# A helical minibinder against a molybdenum cofactor carrier

A proline lies exposed on a helix of the target, the molybdenum cofactor carrier from Draconibacterium, with aromatic side chains of the binder gathered around its ring. Beside that helix runs a strand bearing an arginine. The binder, 68 residues long, covers both with two helices and a C-terminal tail. All structures and outcomes here are computer predictions, and none is a measurement of binding.

Target sequence: MTKNKIQIPCQKLISGGQTGVDRAVLDACLNYSFPCGGWCPKNRKAEDGKIAAKYPLKELPEEDYAARTHRNVTDSDGTLILVSEDLTGGTLLTQQFAQKLKKPLRIVRTDTNPSHLIPWLILNNINTLNVAGPRESEWTDAYPRTYRFITELIVKIKSSASAMLP

Starting binder: LSKPVKDMTESERIDEFEKVDDVLAKIFFKYVRGFLRNGNYEKANKFKEFYRGIMKSVIKFFGIEGLS

The two are predicted to dock like this:
Amino acid sequence: MTKNKIQIPCQKLISGGQTGVDRAVLDACLNYSFPCGGWCPKNRKAEDGKIAAKYPLKELPEEDYAARTHRNVTDSDGTLILVSEDLTGGTLLTQQFAQKLKKPLRIVRTDTNPSHLIPWLILNNINTLNVAGPRESEWTDAYPRTYRFITELIVKIKSSASAMLP
Amino acid sequence: LSKPVKDMTESERIDEFEKVDDVLAKIFFKYVRGFLRNGNYEKANKFKEFYRGIMKSVIKFFGIEGLS
């Protein structure tokens, strides 16, 4: 028997807390009161120093960025990778983890409209979405580009859930 | 398409896929919202399954490994 209701899409975003994409995701969530979290390395390590306590991240026992990335893919229902013109470094690793773990995956550019992601979130029943992408040192303006994109995504998630409910 | 998919890089295939995905998403919202507003939940669910099939075909056409 097929249910007559569309499930409410994404209820939580997670990231690794790094500069650039990761940090912008968390700031966008906090500023829009959208649930967020994720795993960070031991001692809340990031390229700009210790990640501030306000970010609701859990620490792994290791300072290894790759281990943190793997855990965030594992502990999510799907992964969204935000890219510049090139796939590089940790972004490639995130893609490889999602593919090997057979997790839903999308790779998008931040200069696009995020509304096309909503059907993907719905059809894959993604409640917790992992968001990954370059650190600020790898992509100039990764933070403000991501902040704008994720803010727009959060707004569309909220409006789509409202429109999809009877 | 500006050229055959076999001649595209993965980055180019992602860009072209995104254009198609954007169009299909607009169609998704139009039809699903219309069905739901009219209380037509059976048609909304049938359209979602049709859309899932279309998306699988589009992903296969562009050959982008790992998308879903």

Each trial makes substitutions in the parent sequence, meaning the best binder so far, and is compared with it.

## The binder's first helix

Trial 1 is Phe29Lys, replacing a ring that rests on the target's Ile118 and on that proline, Pro119. The predicted effect is strongly negative, and the binder can no longer be placed reliably. A charged, flexible side chain is probably a poor cover for this nonpolar patch.

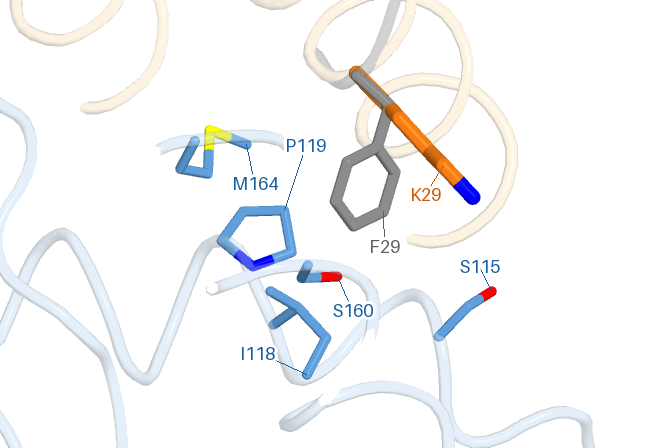
Phe29Lys overlaid on the parent's pose, with the old side chain gray, the new one orange, and target residues including Ile118 and Pro119 blue. Here and below, any dashes link polar atoms that lie close in one sampled model; the description keeps to bonds found in a majority of the models.

In trial 2, Glu10Trp removes a hydrogen bond to target Gln95. This is computed to be unfavorable. The tryptophan only grazes target Glu85, and although binder residues 18 and 22 find new contacts, Ile14 and Glu18 lose theirs along the target's Ile107 to Arg109. The bulky ring may shift this end of the helix.

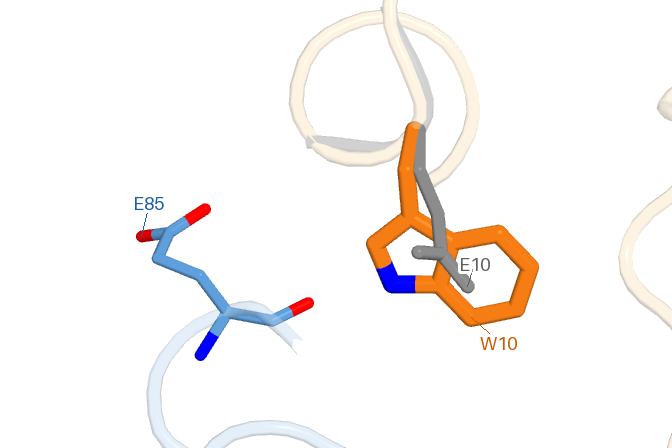
Glu10Trp beside target Glu85, with the parent overlaid on the new pose.

Trial 3 pairs Asp21His with Glu42Asn. Asp21 forms a salt bridge with target Arg106 and a hydrogen bond with target His116, while Glu42 has no lasting contact. The pair is computed to be highly unfavorable, leaving no dependable binding mode. Loss of the carboxylate at 21 is the likelier cause, though the two are not separated.

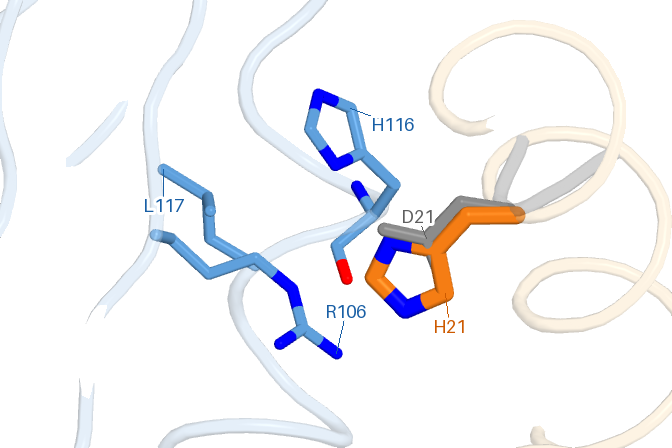
Asp21His superposed on the parent's pose, near target Arg106 and His116.

Trial 4 puts Phe29Leu over the target's Ile118 and Pro119. The predicted effect is strongly negative, with no well-defined complex. Since leucine is also hydrophobic, the patch seems to need the reach or flat face of phenylalanine as well.

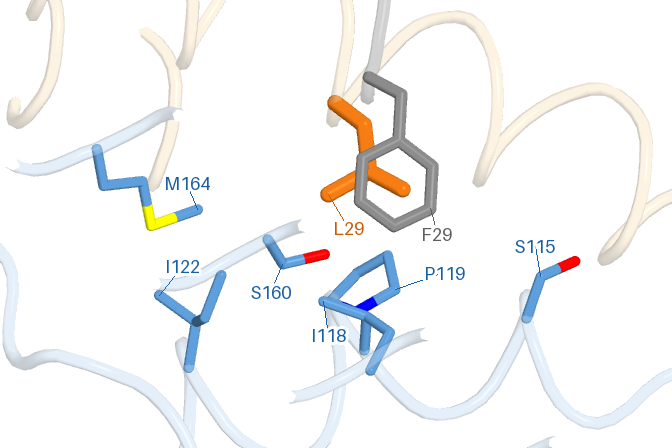
Phe29Leu among target Ile118, Pro119 and Ile122.

Glu10Ile, in trial 5, replaces the partner of target Gln95 with a branched hydrocarbon. It is computed to be very unfavorable, and the binder's placement becomes uncertain. Neither isoleucine nor tryptophan can accept a hydrogen bond as glutamate does, which may account for both losses.

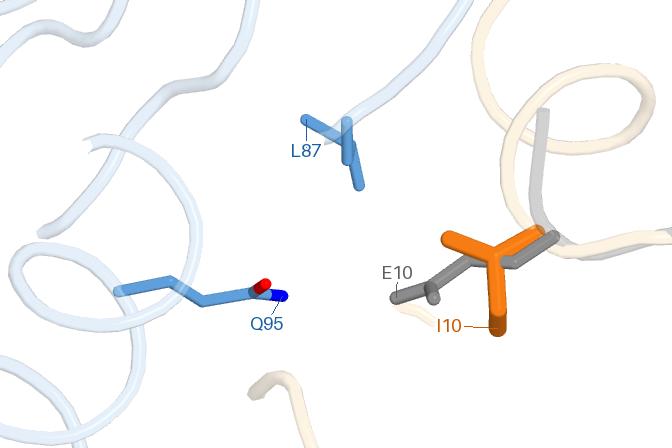
Glu10Ile laid onto the parent's pose, with target Leu87 and Gln95.

Trial 6 is Phe17Pro, where the ring lies against target Arg106. The predicted effect is sharply negative, and no trustworthy arrangement emerges. Proline removes the aromatic surface and, lacking a backbone NH, probably distorts the helix too.

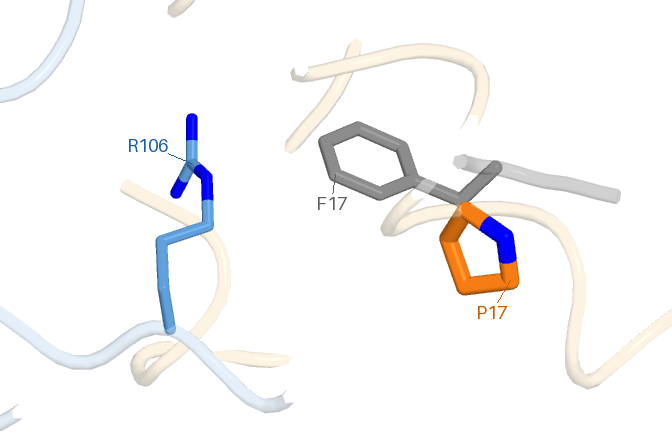
Phe17Pro and target Arg106, with the variant in the parent's pose.

Trial 7 combines Asp21Lys, at the contact with target Arg106 and His116, and Phe29His, over target Ile118 and Pro119. Together they are computed to be highly unfavorable, with no reliable docking. Lysine could repel the arginine, and histidine brings polarity to a nonpolar surface; either might be enough.

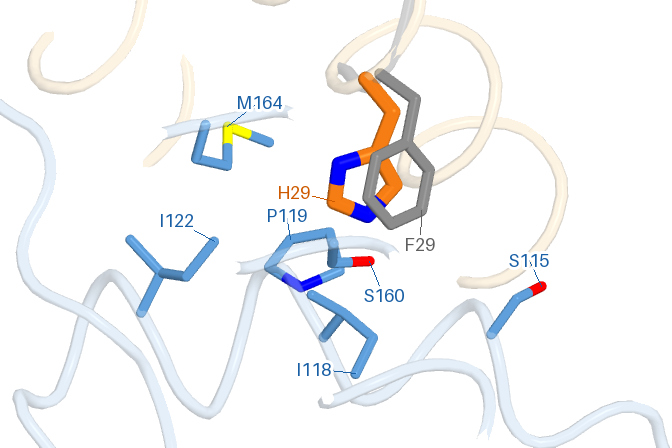
Phe29His overlaid on the parent's pose, near target Ile118, Pro119 and Ile122.

## The second helix and its neighbors

In trial 8, Arg52His changes a residue that lies along target Leu123 and hydrogen-bonds to its backbone. The predicted effect is large and negative, and the complex is poorly defined. Histidine is presumably too short to do both jobs.

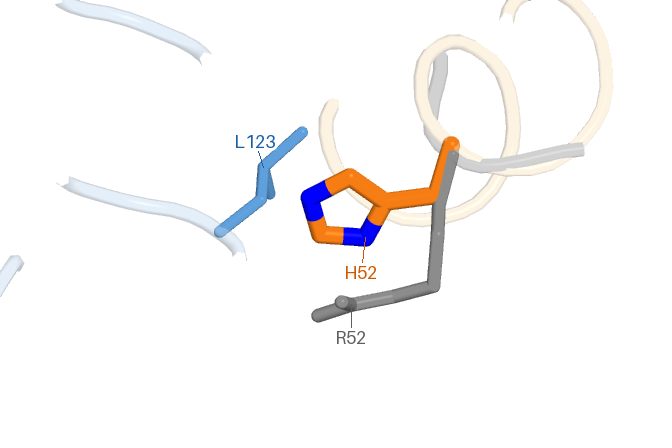
Arg52His superposed on the parent's pose, beside target Leu123.

Trial 9 makes Phe29Gln, over target Ile118 and Pro119, and Lys48Arg, against target Leu123. This is computed to be very unfavorable and gives no settled placement. The other results at 29 make the lost ring the main suspect, although arginine at 48 is untested alone.

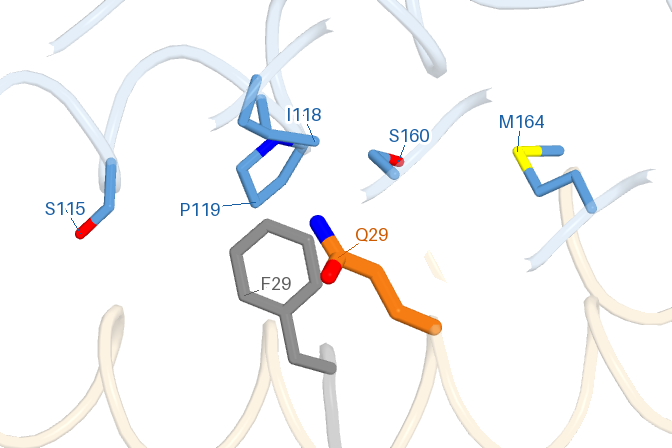
Phe29Gln with target Ser115, Ile118 and Pro119.

Trial 10 joins Ala25Thr to Met55Gln. Ala25 nestles against target His116 and Pro119, whereas Met55 only brushes target Arg106. The predicted effect is strongly negative. Thr25 keeps the proline but loses the histidine, and Gln55 stays marginal. Binder residues 18 and 22 gain contacts, while Glu10, Ile14 and Phe17 lose theirs. A branched side chain in alanine's small space may displace the helix, but Gln55 could contribute.

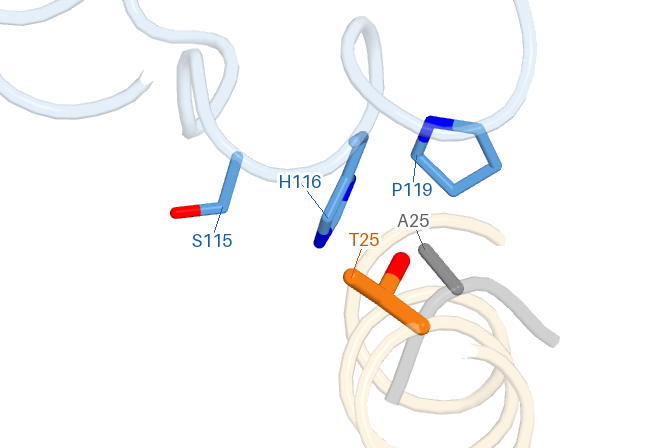
Ala25Thr facing target Ser115, His116 and Pro119.

Trial 11 makes Phe28Met and Ser68Ala. Phe28 covers target Pro119 and Ile122. Ser68 hydrogen-bonds to the backbone of target Leu105 and, through its own backbone, to target Arg106 and Trp120. The combination is computed to be highly unfavorable, with no credible bound position. The missing ring, the missing hydroxyl or both could be responsible.

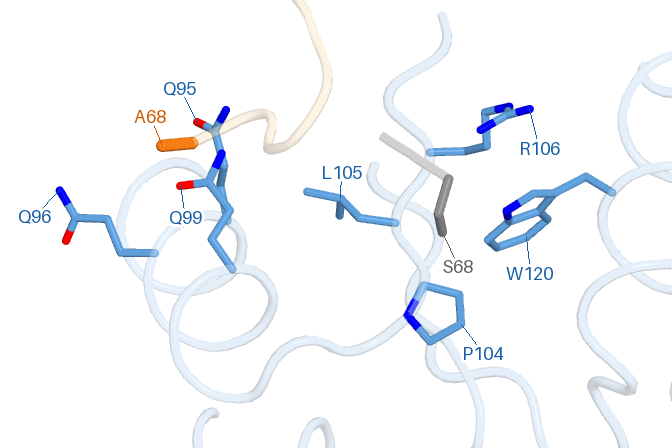
Ser68Ala laid onto the parent's pose, near target Leu105, Arg106 and Trp120.

In trial 12, Asp21Ala removes the partner of target Arg106 and His116, and Lys48Tyr alters a contact with target Leu123. The predicted effect is heavily negative, and the binding mode is unresolved. Every variant lacking Asp21 fares this way, which suggests that it matters, though each carries a second substitution.

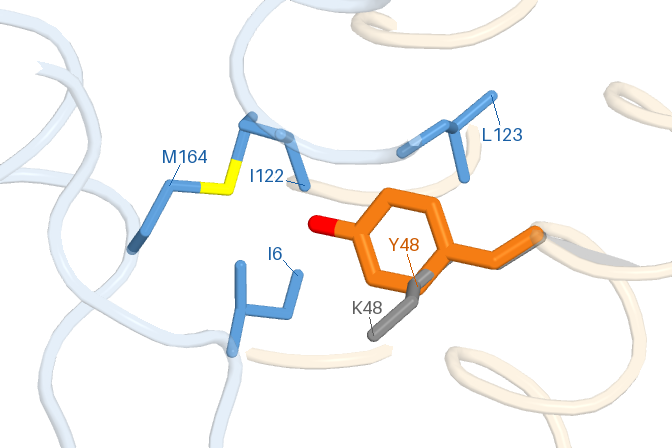
Lys48Tyr overlaid on the parent's pose, with target Ile6, Ile122 and Leu123.

## The target's strand and adjoining loop

Trial 13 brings Asp22Gln and Leu67Asn. Asp22 hardly reaches target His116, and Leu67, in the tail, leans on target Leu105 and Arg106. The pair is computed to be favorable and enters the parent sequence. Gln22 lies against His116 and hydrogen-bonds to the backbone of target Asn113, while Asn67 keeps the Arg106 contact and bonds to the backbone of target Ile107. The backbone of binder Ser11 also gains a bond to target Arg109. Extra reach at 22 and an amide beside the strand are both plausible explanations.

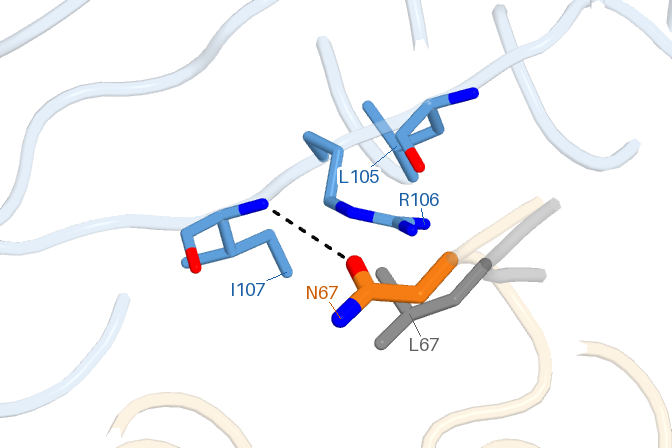
Leu67Asn along target Leu105, Arg106 and Ile107.

Trial 14 is Glu18Asn. In the new parent, Glu18 hydrogen-bonds to target Thr112 and touches target His116. The predicted effect is positive, and the substitution is kept. Asn18 bonds to the backbone of target Ile107, while binder Asn67 leaves that site for target Gln99, Leu105 and a backbone-mediated bond to Arg106. Ser11 gives up its recent bond. The short, neutral amide seems better suited to the strand's backbone, and the rearranged tail may also help.

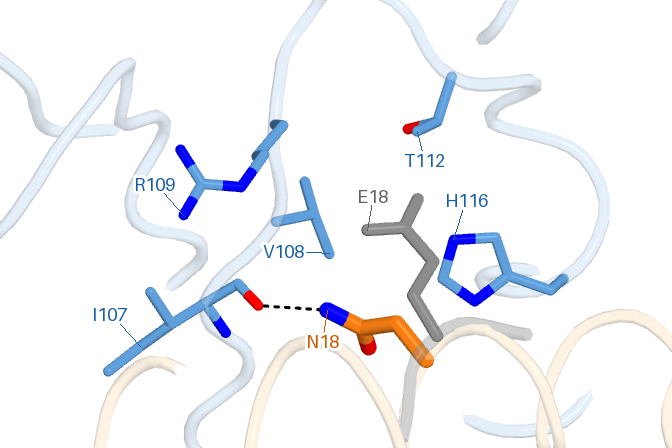
Glu18Asn with target Ile107, Thr112 and His116.

Trial 15 combines Lys46Glu, which has no persistent target contact, with Gly66Trp, where glycine skims target Gln99 and Leu105. The predicted effect is about neutral, so the parent sequence stays. Trp66 spreads over target Leu105 to Ile107, but Asn67 trades its contacts for one with target Lys102. Gains and losses in the tail may simply cancel.

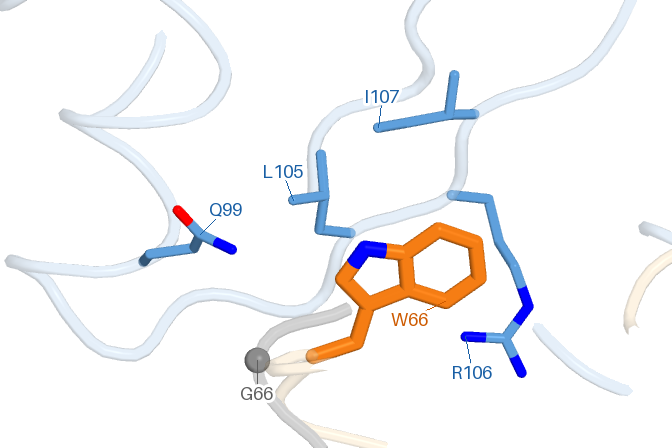
Gly66Trp beside target Gln99, Leu105, Arg106 and Ile107.

## Toward the target's C-terminal helix

Trial 16 makes Phe17Trp, against target Arg106, and Phe29Gln, where the ring now touches target Lys156 as well as Ile118 and Pro119. This is computed to be strongly unfavorable. Trp17 scarcely meets the arginine, and Gln29 retains Ile118 while bonding to the backbone of target Ser115. Binder Glu10, Asn18 and Gln22 lose hydrogen bonds. The new polar contact apparently cannot make up for these losses, though the blame cannot be divided between the substitutions.

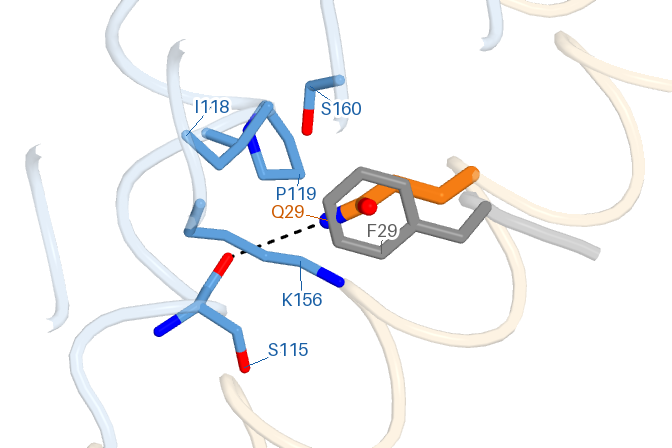
Phe29Gln among target Ser115, Ile118, Pro119 and Lys156.

Trial 17 introduces Val32Phe and Arg33Phe. Val32 touches target Met164, and Arg33 sits near the likewise positive target Lys156. The predicted effect is positive, and both are carried forward. Phe32 contacts target Ile6, Ile122 and Met164, and Phe33 contacts target Ile122, Ser160, Ala163 and Met164. Binder Phe29 shifts from Pro119 to Ser115, and binder Asn45 reaches Ile6. Fuller burial of this largely hydrophobic surface and relief of charge repulsion probably both contribute, but neither ring is tested alone.

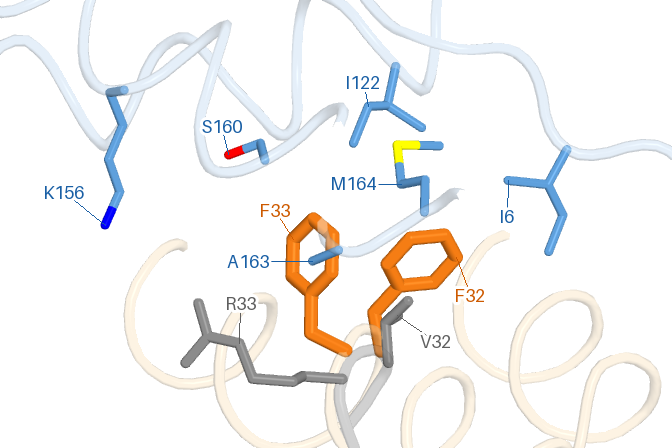
Val32Phe and Arg33Phe with target Ile6, Ile122, Lys156 and Met164.

Trial 18 is Leu36Arg, at another contact with target Met164. It is computed to be roughly neutral and is not kept. Arg36 still lies against the methionine and adds a hydrogen bond to its backbone, while binder Asn45 loses target Ile6. Arginine's aliphatic stem may stand in adequately for leucine.

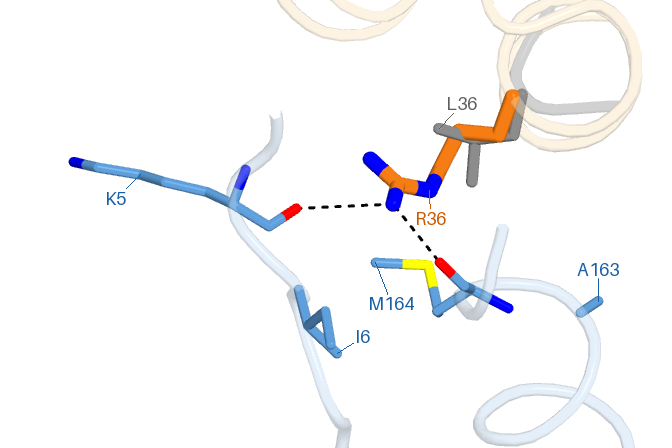
Leu36Arg near target Ile6, Ala163 and Met164.

## The interface as a whole

The best design comes from trial 17 and carries Glu18Asn, Asp22Gln, Val32Phe, Arg33Phe and Leu67Asn. Its predicted binding is far better than that of the start, and its interface is modelled with confidence.

Final binder: LSKPVKDMTESERIDEFNKVDQVLAKIFFKYFFGFLRNGNYEKANKFKEFYRGIMKSVIKFFGIEGNS

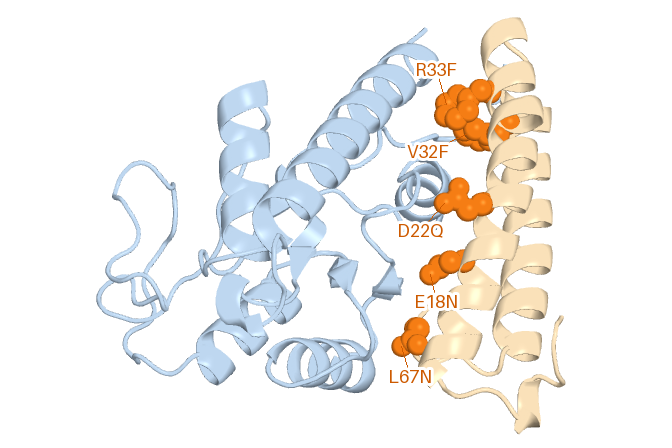
The final complex, with the target pale blue, the binder pale orange, and side chains that differ from the start as orange spheres.

The predictions favor an aromatic cluster over the target's Ile118, Pro119, Ile122 and Met164. Binder Phe29 has the clearest support, since even leucine cannot replace it, while Phe28, Phe32 and Phe33 are supported by paired substitutions. Alongside, binder Lys48, Tyr51 and Arg52 surround target Leu123, with a long hydrogen-bond donor preferred at 52.

Toward the strand, they favor polar side chains of suitable length: Glu10 for target Gln95, Asn18 for the backbone of target Ile107 and, on paired evidence, Asp21 and Gln22 around target His116 with Asn67 in the tail. They argue against proline in place of Phe17 and large nonpolar residues at 10, and less certainly against enlarging Ala25 or putting a positive charge near target Lys156. Binder positions 36, 46 and 66 appear tolerant of the substitutions tried.